This post follows a small designed protein, a 64-residue minibinder, as its sequence is edited against a MobA-like NTP transferase domain-containing protein from Tumebacillus. Enzymes of this family typically transfer nucleotides onto other molecules.

Target sequence: MIVCVYLAAGLSTRLQGRKLLLPFEGKPLGSWALQAAMKSRVEEIVVVTREEGIPDWMSEFETHATHMSHAPHAPNASNAPHASTPSPRLTCLPSPNSHLGQSHSVIAGVRAAQARGASAVLLLLADQPLVTVEMINRLLDAYQSADPTPPFAAASCEGIARPPCIISQTLFPELLALSGDQGARKLLRAGEGLRLPFDDPLPFFDVDTAEDYHSLLHQTKRV

The site has two parts. One is a stretch near the target's start, running from R14 to P28, which offers two arginines, greasy leucines and a loop through P23, G26 and K27. The other is a helix near its end, where A210, Y213, H214, L217 and H218 line up. Every structure and outcome here is computed; nothing has been tested in the lab, so whether any design really binds is unknown.

Starting binder: MKKLLSAEEGFKLLDEAYENGYTEEEIFDLYEKSEFINEKDFDKFFDRMVKIMMKIEEEERKKQ

Here is the predicted structure of the unmutated complex.
Amino acid sequence: MIVCVYLAAGLSTRLQGRKLLLPFEGKPLGSWALQAAMKSRVEEIVVVTREEGIPDWMSEFETHATHMSHAPHAPNASNAPHASTPSPRLTCLPSPNSHLGQSHSVIAGVRAAQARGASAVLLLLADQPLVTVEMINRLLDAYQSADPTPPFAAASCEGIARPPCIISQTLFPELLALSGDQGARKLLRAGEGLRLPFDDPLPFFDVDTAEDYHSLLHQTKRV
Amino acid sequence: MKKLLSAEEGFKLLDEAYENGYTEEEIFDLYEKSEFINEKDFDKFFDRMVKIMMKIEEEERKKQ
Repeated sequence: MIVCVYLAAGLSTRLQGRKLLLPFEGKPLGSWALQAAMKSRVEEIVVVTREEGIPDWMSEFETHATHMSHAPHAPNASNAPHASTPSPRLTCLPSPNSHLGQSHSVIAGVRAAQARGASAVLLLLADQPLVTVEMINRLLDAYQSADPTPPFAAASCEGIARPPCIISQTLFPELLALSGDQGARKLLRAGEGLRLPFDDPLPFFDVDTAEDYHSLLHQTKRV
Repeated sequence: MKKLLSAEEGFKLLDEAYENGYTEEEIFDLYEKSEFINEKDFDKFFDRMVKIMMKIEEEERKKQ
């Protein structure tokens, strides 16, 4: 089982802490890649957040979400029909230590996936609003059809492997050993795995600064 | 050198910019040019700025 770890607990700065609320195409910036994950073939999504509860930027998904901090006994799938489950199970996981660096968000998400019996994690970044359902499904297909099971399957653009990516449980010890601002890119740079090329660089655009947000607004208007 | 703003002063700046036909990007530029007395006033400003920007986006969609 592959668990999506949706990384939404960025560093605590004025813009960084609130960038996911910025408007883009009529919705919060942070909601777009989550919508793509919700429409993909992934079955479970853990949203790693800084705050308790359901963040405002994901309010449209509130009816699908449960809280980890409120669930010492909460049944997560008790209302799901056993014949079909059209939407992924969505859970919010507060990670108060994520202000200390991205590694803390990754570690929290991987531990939650392990607790769910995950054989791999799909890492998605909330600040990549242009990630598509097709990208996610191609990564899922490539990872699941590979024999033997690869250590990872990562999107690649211009020869650079980066999120979105699927990382096998065989690499969970390396993910749990990250520190500071380290993220998954460290593993993708040096390791052996599947690298799926994508010609369009636009889905990999991440919004970190005010300049990035300006660029995002201009890019969509020109297209 | 920037003046430190209260939330109320920030709201006035945003509302006047909206009334004068500022674009979404120009509204966001006011955030970049502004500093606030404290984090609470900043948070209030940011929330109102986002609401105004969303309103501009909605108005643009209705023109289409």

The binder meets the target with its second and third helices. In the starting model, F28 and F46 pack into the greasy parts of the site, D43 faces the target's R18, and M54 lies along the P23–P28 loop. Each variant below is built on the best design so far and compared with it.

The first variant is D43->M, on helix 3, and its predicted affinity is far lower. D43 forms a salt bridge with the target's R18. With methionine there, the model no longer settles on a trustworthy pose, so the new contacts can't be read. The likely reason is charge: methionine has none to offer an arginine. The starting design stays the best so far.

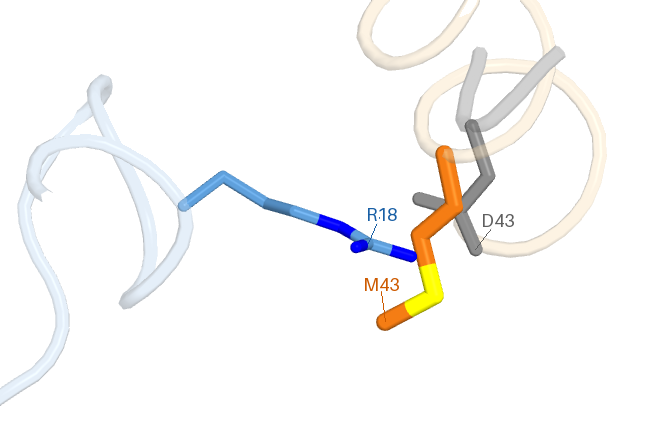
D43->M beside the target's R18, with the old side chain in gray, the new one in orange and the target in blue. Only one of the repeated predictions is pictured each time, with dashes for its possible hydrogen bonds; the discussion ignores those that don't recur across predictions.

Next comes M49->I, also on helix 3, which is predicted to bind more weakly. M49 only grazes the target's L22, and I49 has no lasting contact at all. Elsewhere, E24 loses its hydrogen bond to the target's Y213. The contacts at position 49 are too slight to explain the result by themselves. The substitution is not kept.

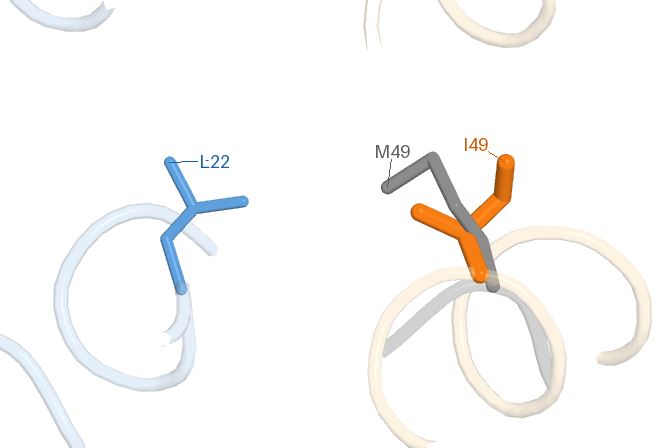
M49->I near the target's L22.

F42->P/E57->Q changes both ends of helix 3's contact face, and the modelled interface deteriorates severely. F42 packs on the target's R14 and R18, while E57 hydrogen-bonds to the backbone of G26. The variant yields no reliable pose. Proline tends to disrupt helices, which may be the cause, but the pair can't be separated. Neither change is carried forward.

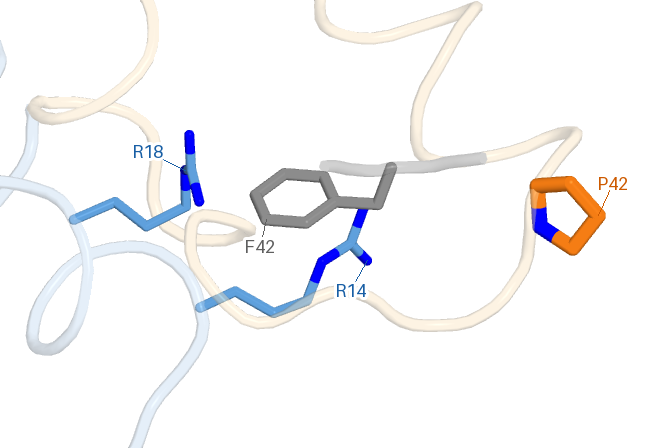
F42->P, laid onto the earlier design's pose, by the target's R14 and R18.

With D29->N/F46->Y, predicted binding is weaker. N29, on helix 2, keeps the hydrogen bond to the target's H214 that D29 makes. On helix 3, F46 packs on R18, L21 and L22; Y46 gives up L21 and gains a hydrogen bond to R18's backbone. Perhaps the added polar group suits this greasy pocket less well, though both edits are in play. The best design so far is unchanged.

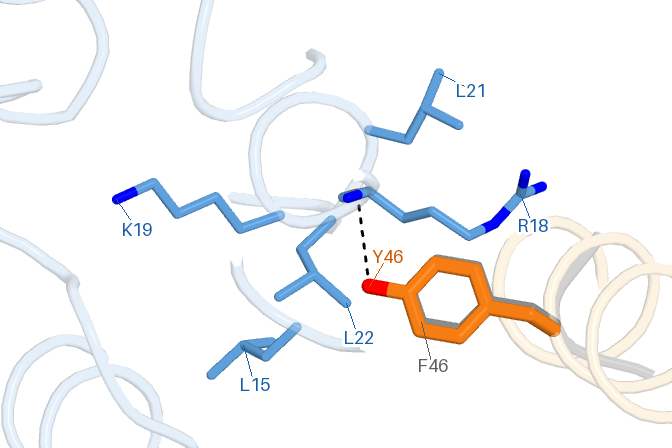
F46->Y among the target's L15, R18, K19, L21 and L22.

E24->M, on helix 2, is computed to be favorable, and it becomes part of the best design so far. E24 hydrogen-bonds to the target's Y213; M24 instead packs on P23 and L217. A greasy side chain plausibly suits those two nonpolar neighbors better than a charged one. E57 also picks up contacts with the target's E25. As the only substitution here, E24->M can take the credit.

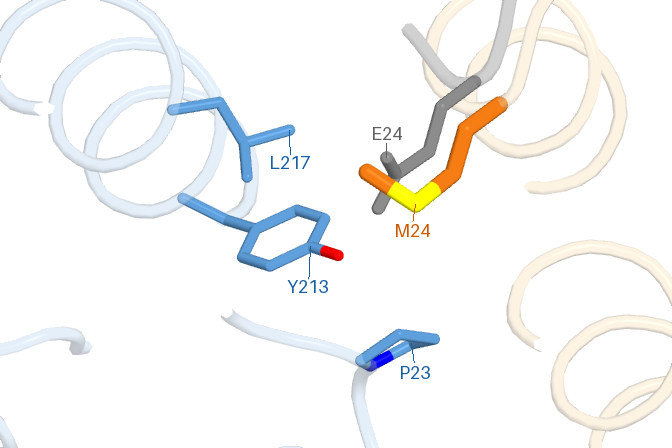
E24->M near the target's P23, Y213 and L217.

F42->E/M54->H leaves predicted affinity about level. E42 swaps packing on the target's R14 and R18 for a salt bridge with R14. H54 keeps its hold on P23 and P28, loses K27, and hydrogen-bonds to L21's backbone. Small gains by F28 and M53 sit alongside small losses by D43 and V50, so a rough balance seems plausible. The pair is not adopted.

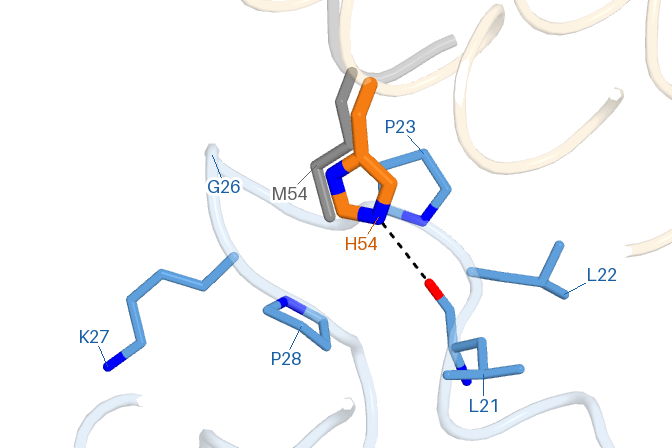
M54->H along the target's L21, L22, P23, G26, K27 and P28.

M53->I, on helix 3, is predicted to bind more weakly. M53 packs on the target's P23 and Y213, and I53 keeps only P23. The disturbance reaches helix 2, where E25, F28 and E32 all lose contacts with H214. The cost may therefore come from this wider loosening as much as from position 53 itself. Methionine stays.

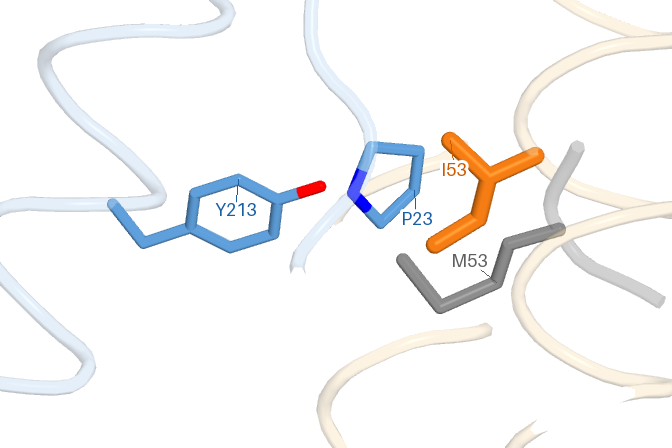
M53->I beside the target's P23 and Y213.

For F42->S/E57->W, predicted binding is stronger, and both changes are carried forward. S42 has no steady contact, so the packing on R14 and R18 is gone. W57 replaces E57's hydrogen bonds to the backbone of E25 and G26 with packing on those same residues. Removing a negative charge beside the target's own E25 may help. F28, Y31 and S34 also gain contacts with L15 or R14, but the two edits' shares are unknown.

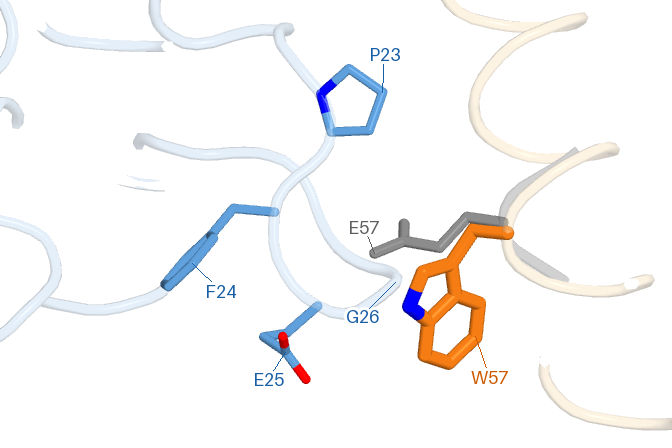
E57->W by the target's P23, F24, E25 and G26.

D29->Y/E39->F makes almost no difference to predicted affinity. Y29 loses D29's hydrogen bond to the target's H214, and position 39, at the start of helix 3, has no steady contact before or after. That hydrogen bond may matter little here, unless E39->F hides a cost. Neither edit is kept.

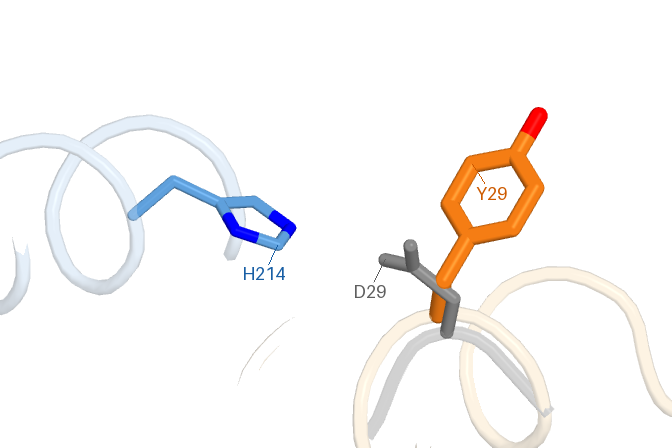
D29->Y near the target's H214.

M24->R/D47->Q/M49->I/W57->H is computed to be strongly unfavorable. R24 loses M24's packing on P23, and Q47 loses D47's salt bridge with the target's R18. I49 again finds no steady contact, while H57 still packs on E25 and G26. Charge is a plausible culprit, with a negative partner for R18 removed, but four edits share the blame. The best design so far stands.

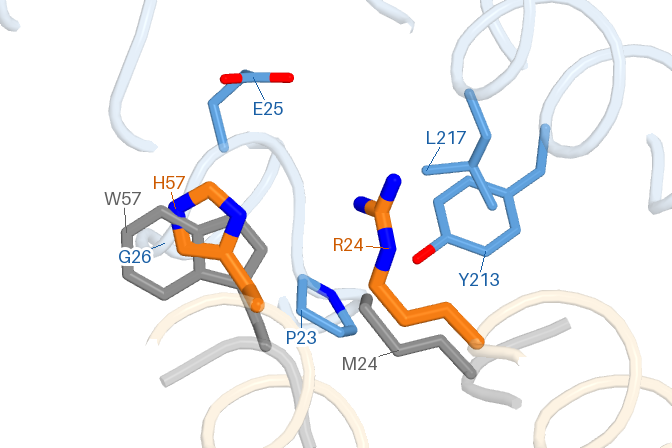
W57->H and M24->R around the target's P23, E25, G26, Y213 and L217.

Y31->W/E32->M/S42->E/M54->Y improves the modelled interface, and all four substitutions join the best design so far. W31 packs on the target's L15 and R18 as well as R14. M32 keeps its packing on A210 and adds a backbone hydrogen bond to R14. E42 forms salt bridges with R14 and R18, a natural match of charges. Y54 trades packing on P28 for a hydrogen bond to K27's backbone. D47 loses its salt bridge with R18 while E39 gains one. The contacts can't say which edit matters most.

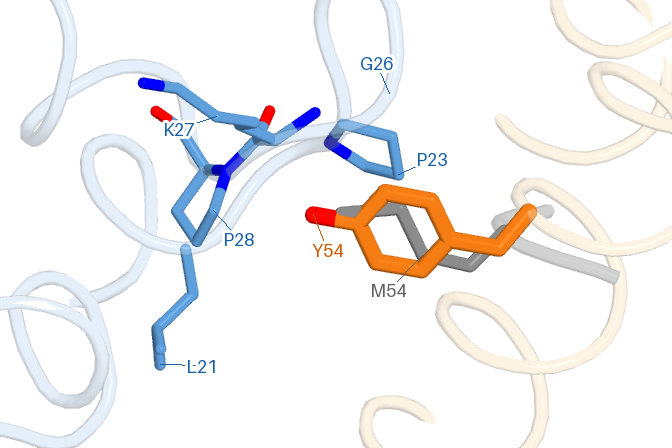
M54->Y over the target's L21, P23, G26, K27 and P28.

With E25->Q/M53->G, predicted affinity is essentially unchanged. Q25, on helix 2, still packs on the target's H214 but drops E25's hydrogen bonds to H214 and H218. G53 merely grazes P23. M24 gains packing on P23 and L217, which may offset some of this. The earlier cost of M53->I evidently doesn't mean that every smaller residue at 53 fares badly. Neither edit is adopted.

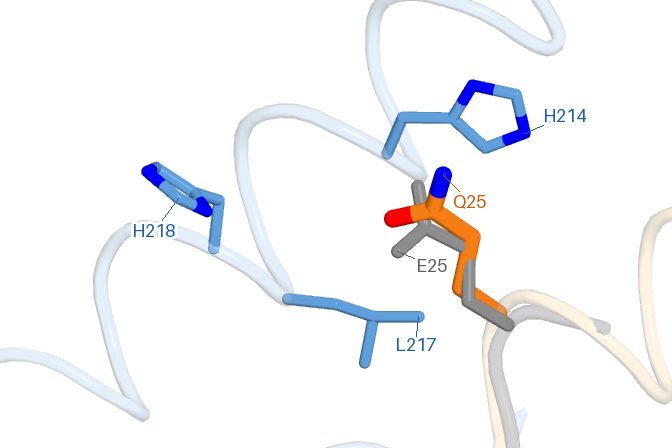
E25->Q facing the target's H214, L217 and H218.

F28->N/E42->N lowers predicted affinity sharply. F28 packs on L15, L22, A210, Y213 and H214, bridging both parts of the site. N28 keeps only A210 and Y213, plus a hydrogen bond to A210's backbone. N42 loses all of E42's contact with the arginines. A small polar side chain is probably a poor stand-in for phenylalanine, though the loss at 42 is tied up with it. Both originals remain.

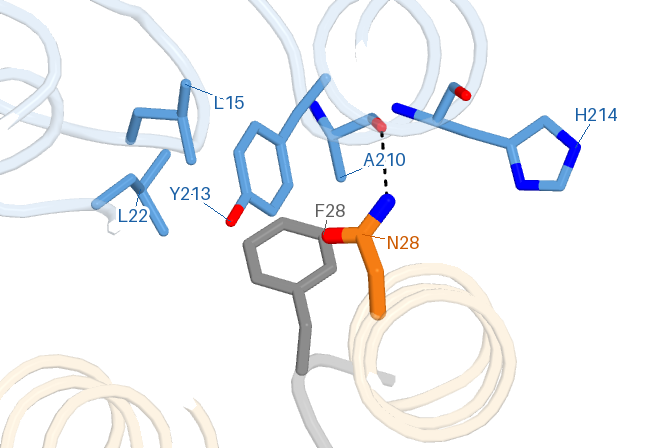
F28->N amid the target's L15, L22, A210, Y213 and H214.

W31->M/E39->R/E42->Q/Y54->I is predicted to bind far more weakly. M31 and Q42 are left with only glancing contact, and I54 keeps P23 but loses G26 and K27. R39 hydrogen-bonds to the target's Q16 yet sits close to R18, where like charges repel. That repulsion may contribute, but no single edit can be singled out. None is kept.

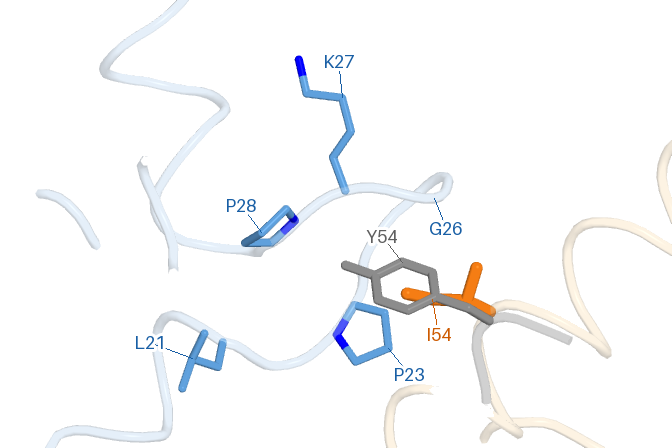
Y54->I by the target's L21, P23, G26, K27 and P28.

In D29->L/F46->W, the modelled interface gets much worse. L29 loses the hydrogen bond to H214. W46 packs on the target's L15, R18 and L22 but gives up L21. Tryptophan is larger than phenylalanine and may crowd the pocket; F28, W31 and M32 also lose contacts. The best design so far keeps D29 and F46.

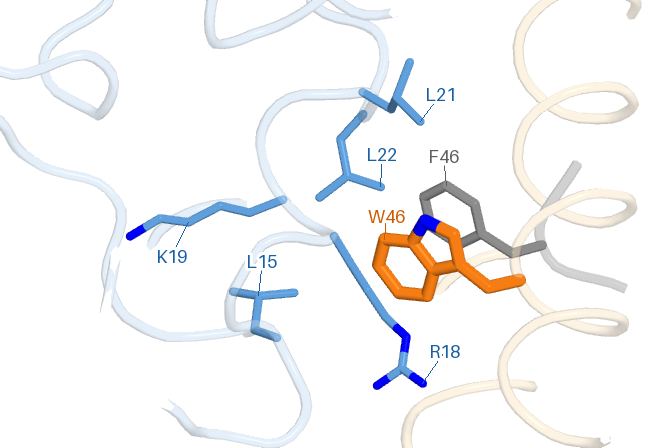
F46->W among the target's L15, R18, K19, L21 and L22.

F28->Y/Y54->D sends predicted affinity far down. Y28 retains most of F28's packing, losing only L15. D54 is left grazing P23 and G26, without Y54's packing or its hydrogen bond to K27's backbone. Aspartate is probably too short to replace tyrosine here, though Y28 may add to the cost. Neither is carried forward.

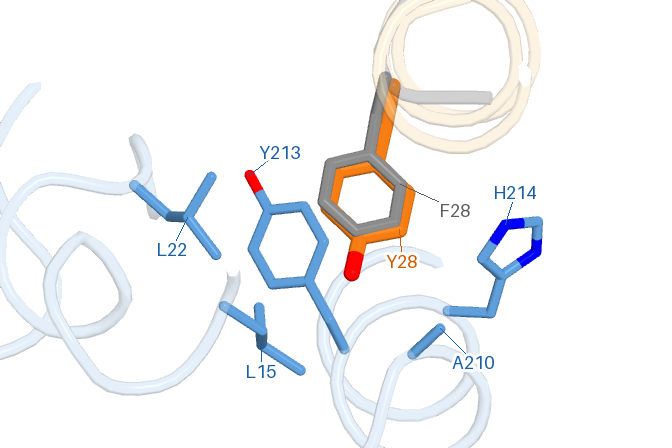
F28->Y near the target's L15, L22, A210, Y213 and H214.

M24->F/F36->A/Y54->S/W57->Y is much weaker in predicted binding. The whole pose shifts. F24 packs on Y213, H214 and L217, and Y57 moves to L217 and H218, but S54 touches nothing steadily and F28 loses Y213 and H214. Serine is likely too small for position 54, yet the shift blurs any single cause. The substitutions are dropped.

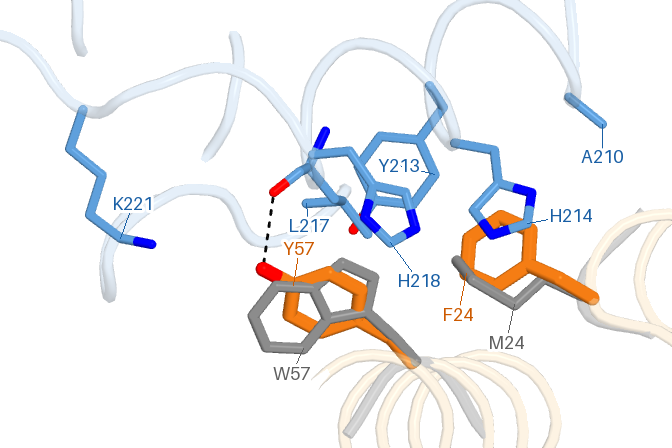
M24->F and W57->Y, with the old binder laid onto the new pose, by the target's A210, Y213, H214, L217, H218 and K221.

S34->K/F36->W, in the loop between helices 2 and 3, is computed to be highly unfavorable. S34's backbone hydrogen bond to the target's R14 disappears, and W36 has no steady contact. W31, E39 and E42 also lose contacts with the arginines. Placing a positive lysine near R14 may be part of the reason. Both edits are rejected.

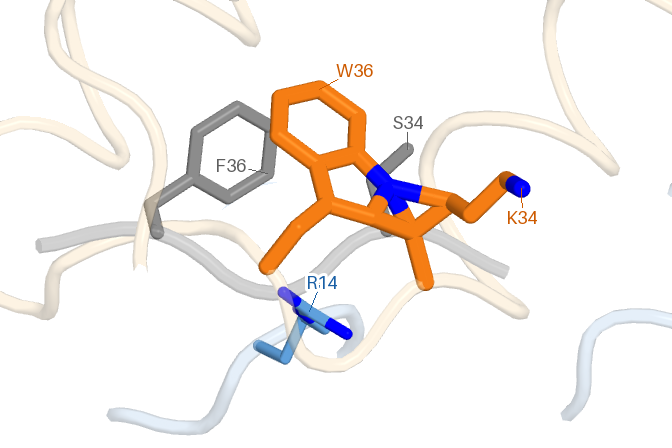
S34->K and F36->W near the target's R14.

The overall best is therefore the design carrying E24->M, Y31->W, E32->M, F42->E, M54->Y and E57->W. Its predicted affinity is far higher than the starting binder's, and its modelled pose is a confident one.

Final binder: MKKLLSAEEGFKLLDEAYENGYTMEEIFDLWMKSEFINEKDEDKFFDRMVKIMYKIWEEERKKQ

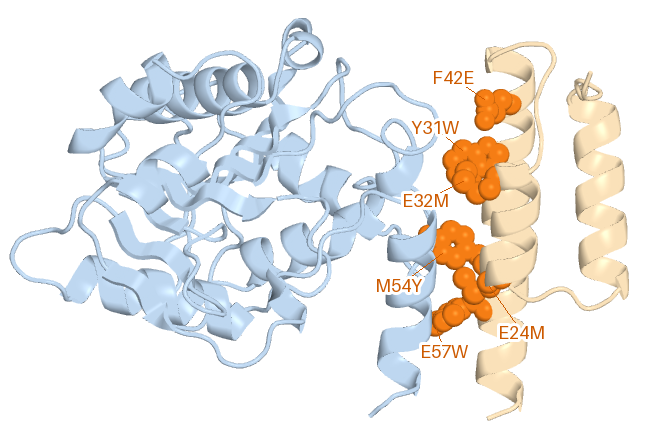
The whole complex, with the target in pale blue, the binder in pale orange and the side chains that differ from the start as orange spheres.

What the predictions favor is a binder that matches each part of this site in kind. Toward R14 and R18, they favor acidic side chains: D43 has the clearest support, since it was changed alone, while E42 and E39 look helpful but were only changed in company. Extra positive charge near these arginines is best avoided. In the greasy center, phenylalanine at 28 and 46 is the safest choice, as the tyrosine and tryptophan tried there did no better, always alongside other edits. Methionine at 24 is supported on its own, and methionine at 49 is better than isoleucine even though its contacts don't show why. Position 53 is less clear, because isoleucine hurts but glycine, paired with another edit, does not. Along the P23–K27 loop, tyrosine at 54 and tryptophan at 57 belong to the best design, and short replacements at 54 appear only in much weaker variants. W31 covers L15 and the arginines, but its own share is untested. The hydrogen bonds from D29 and E25 to the target's histidines look more dispensable.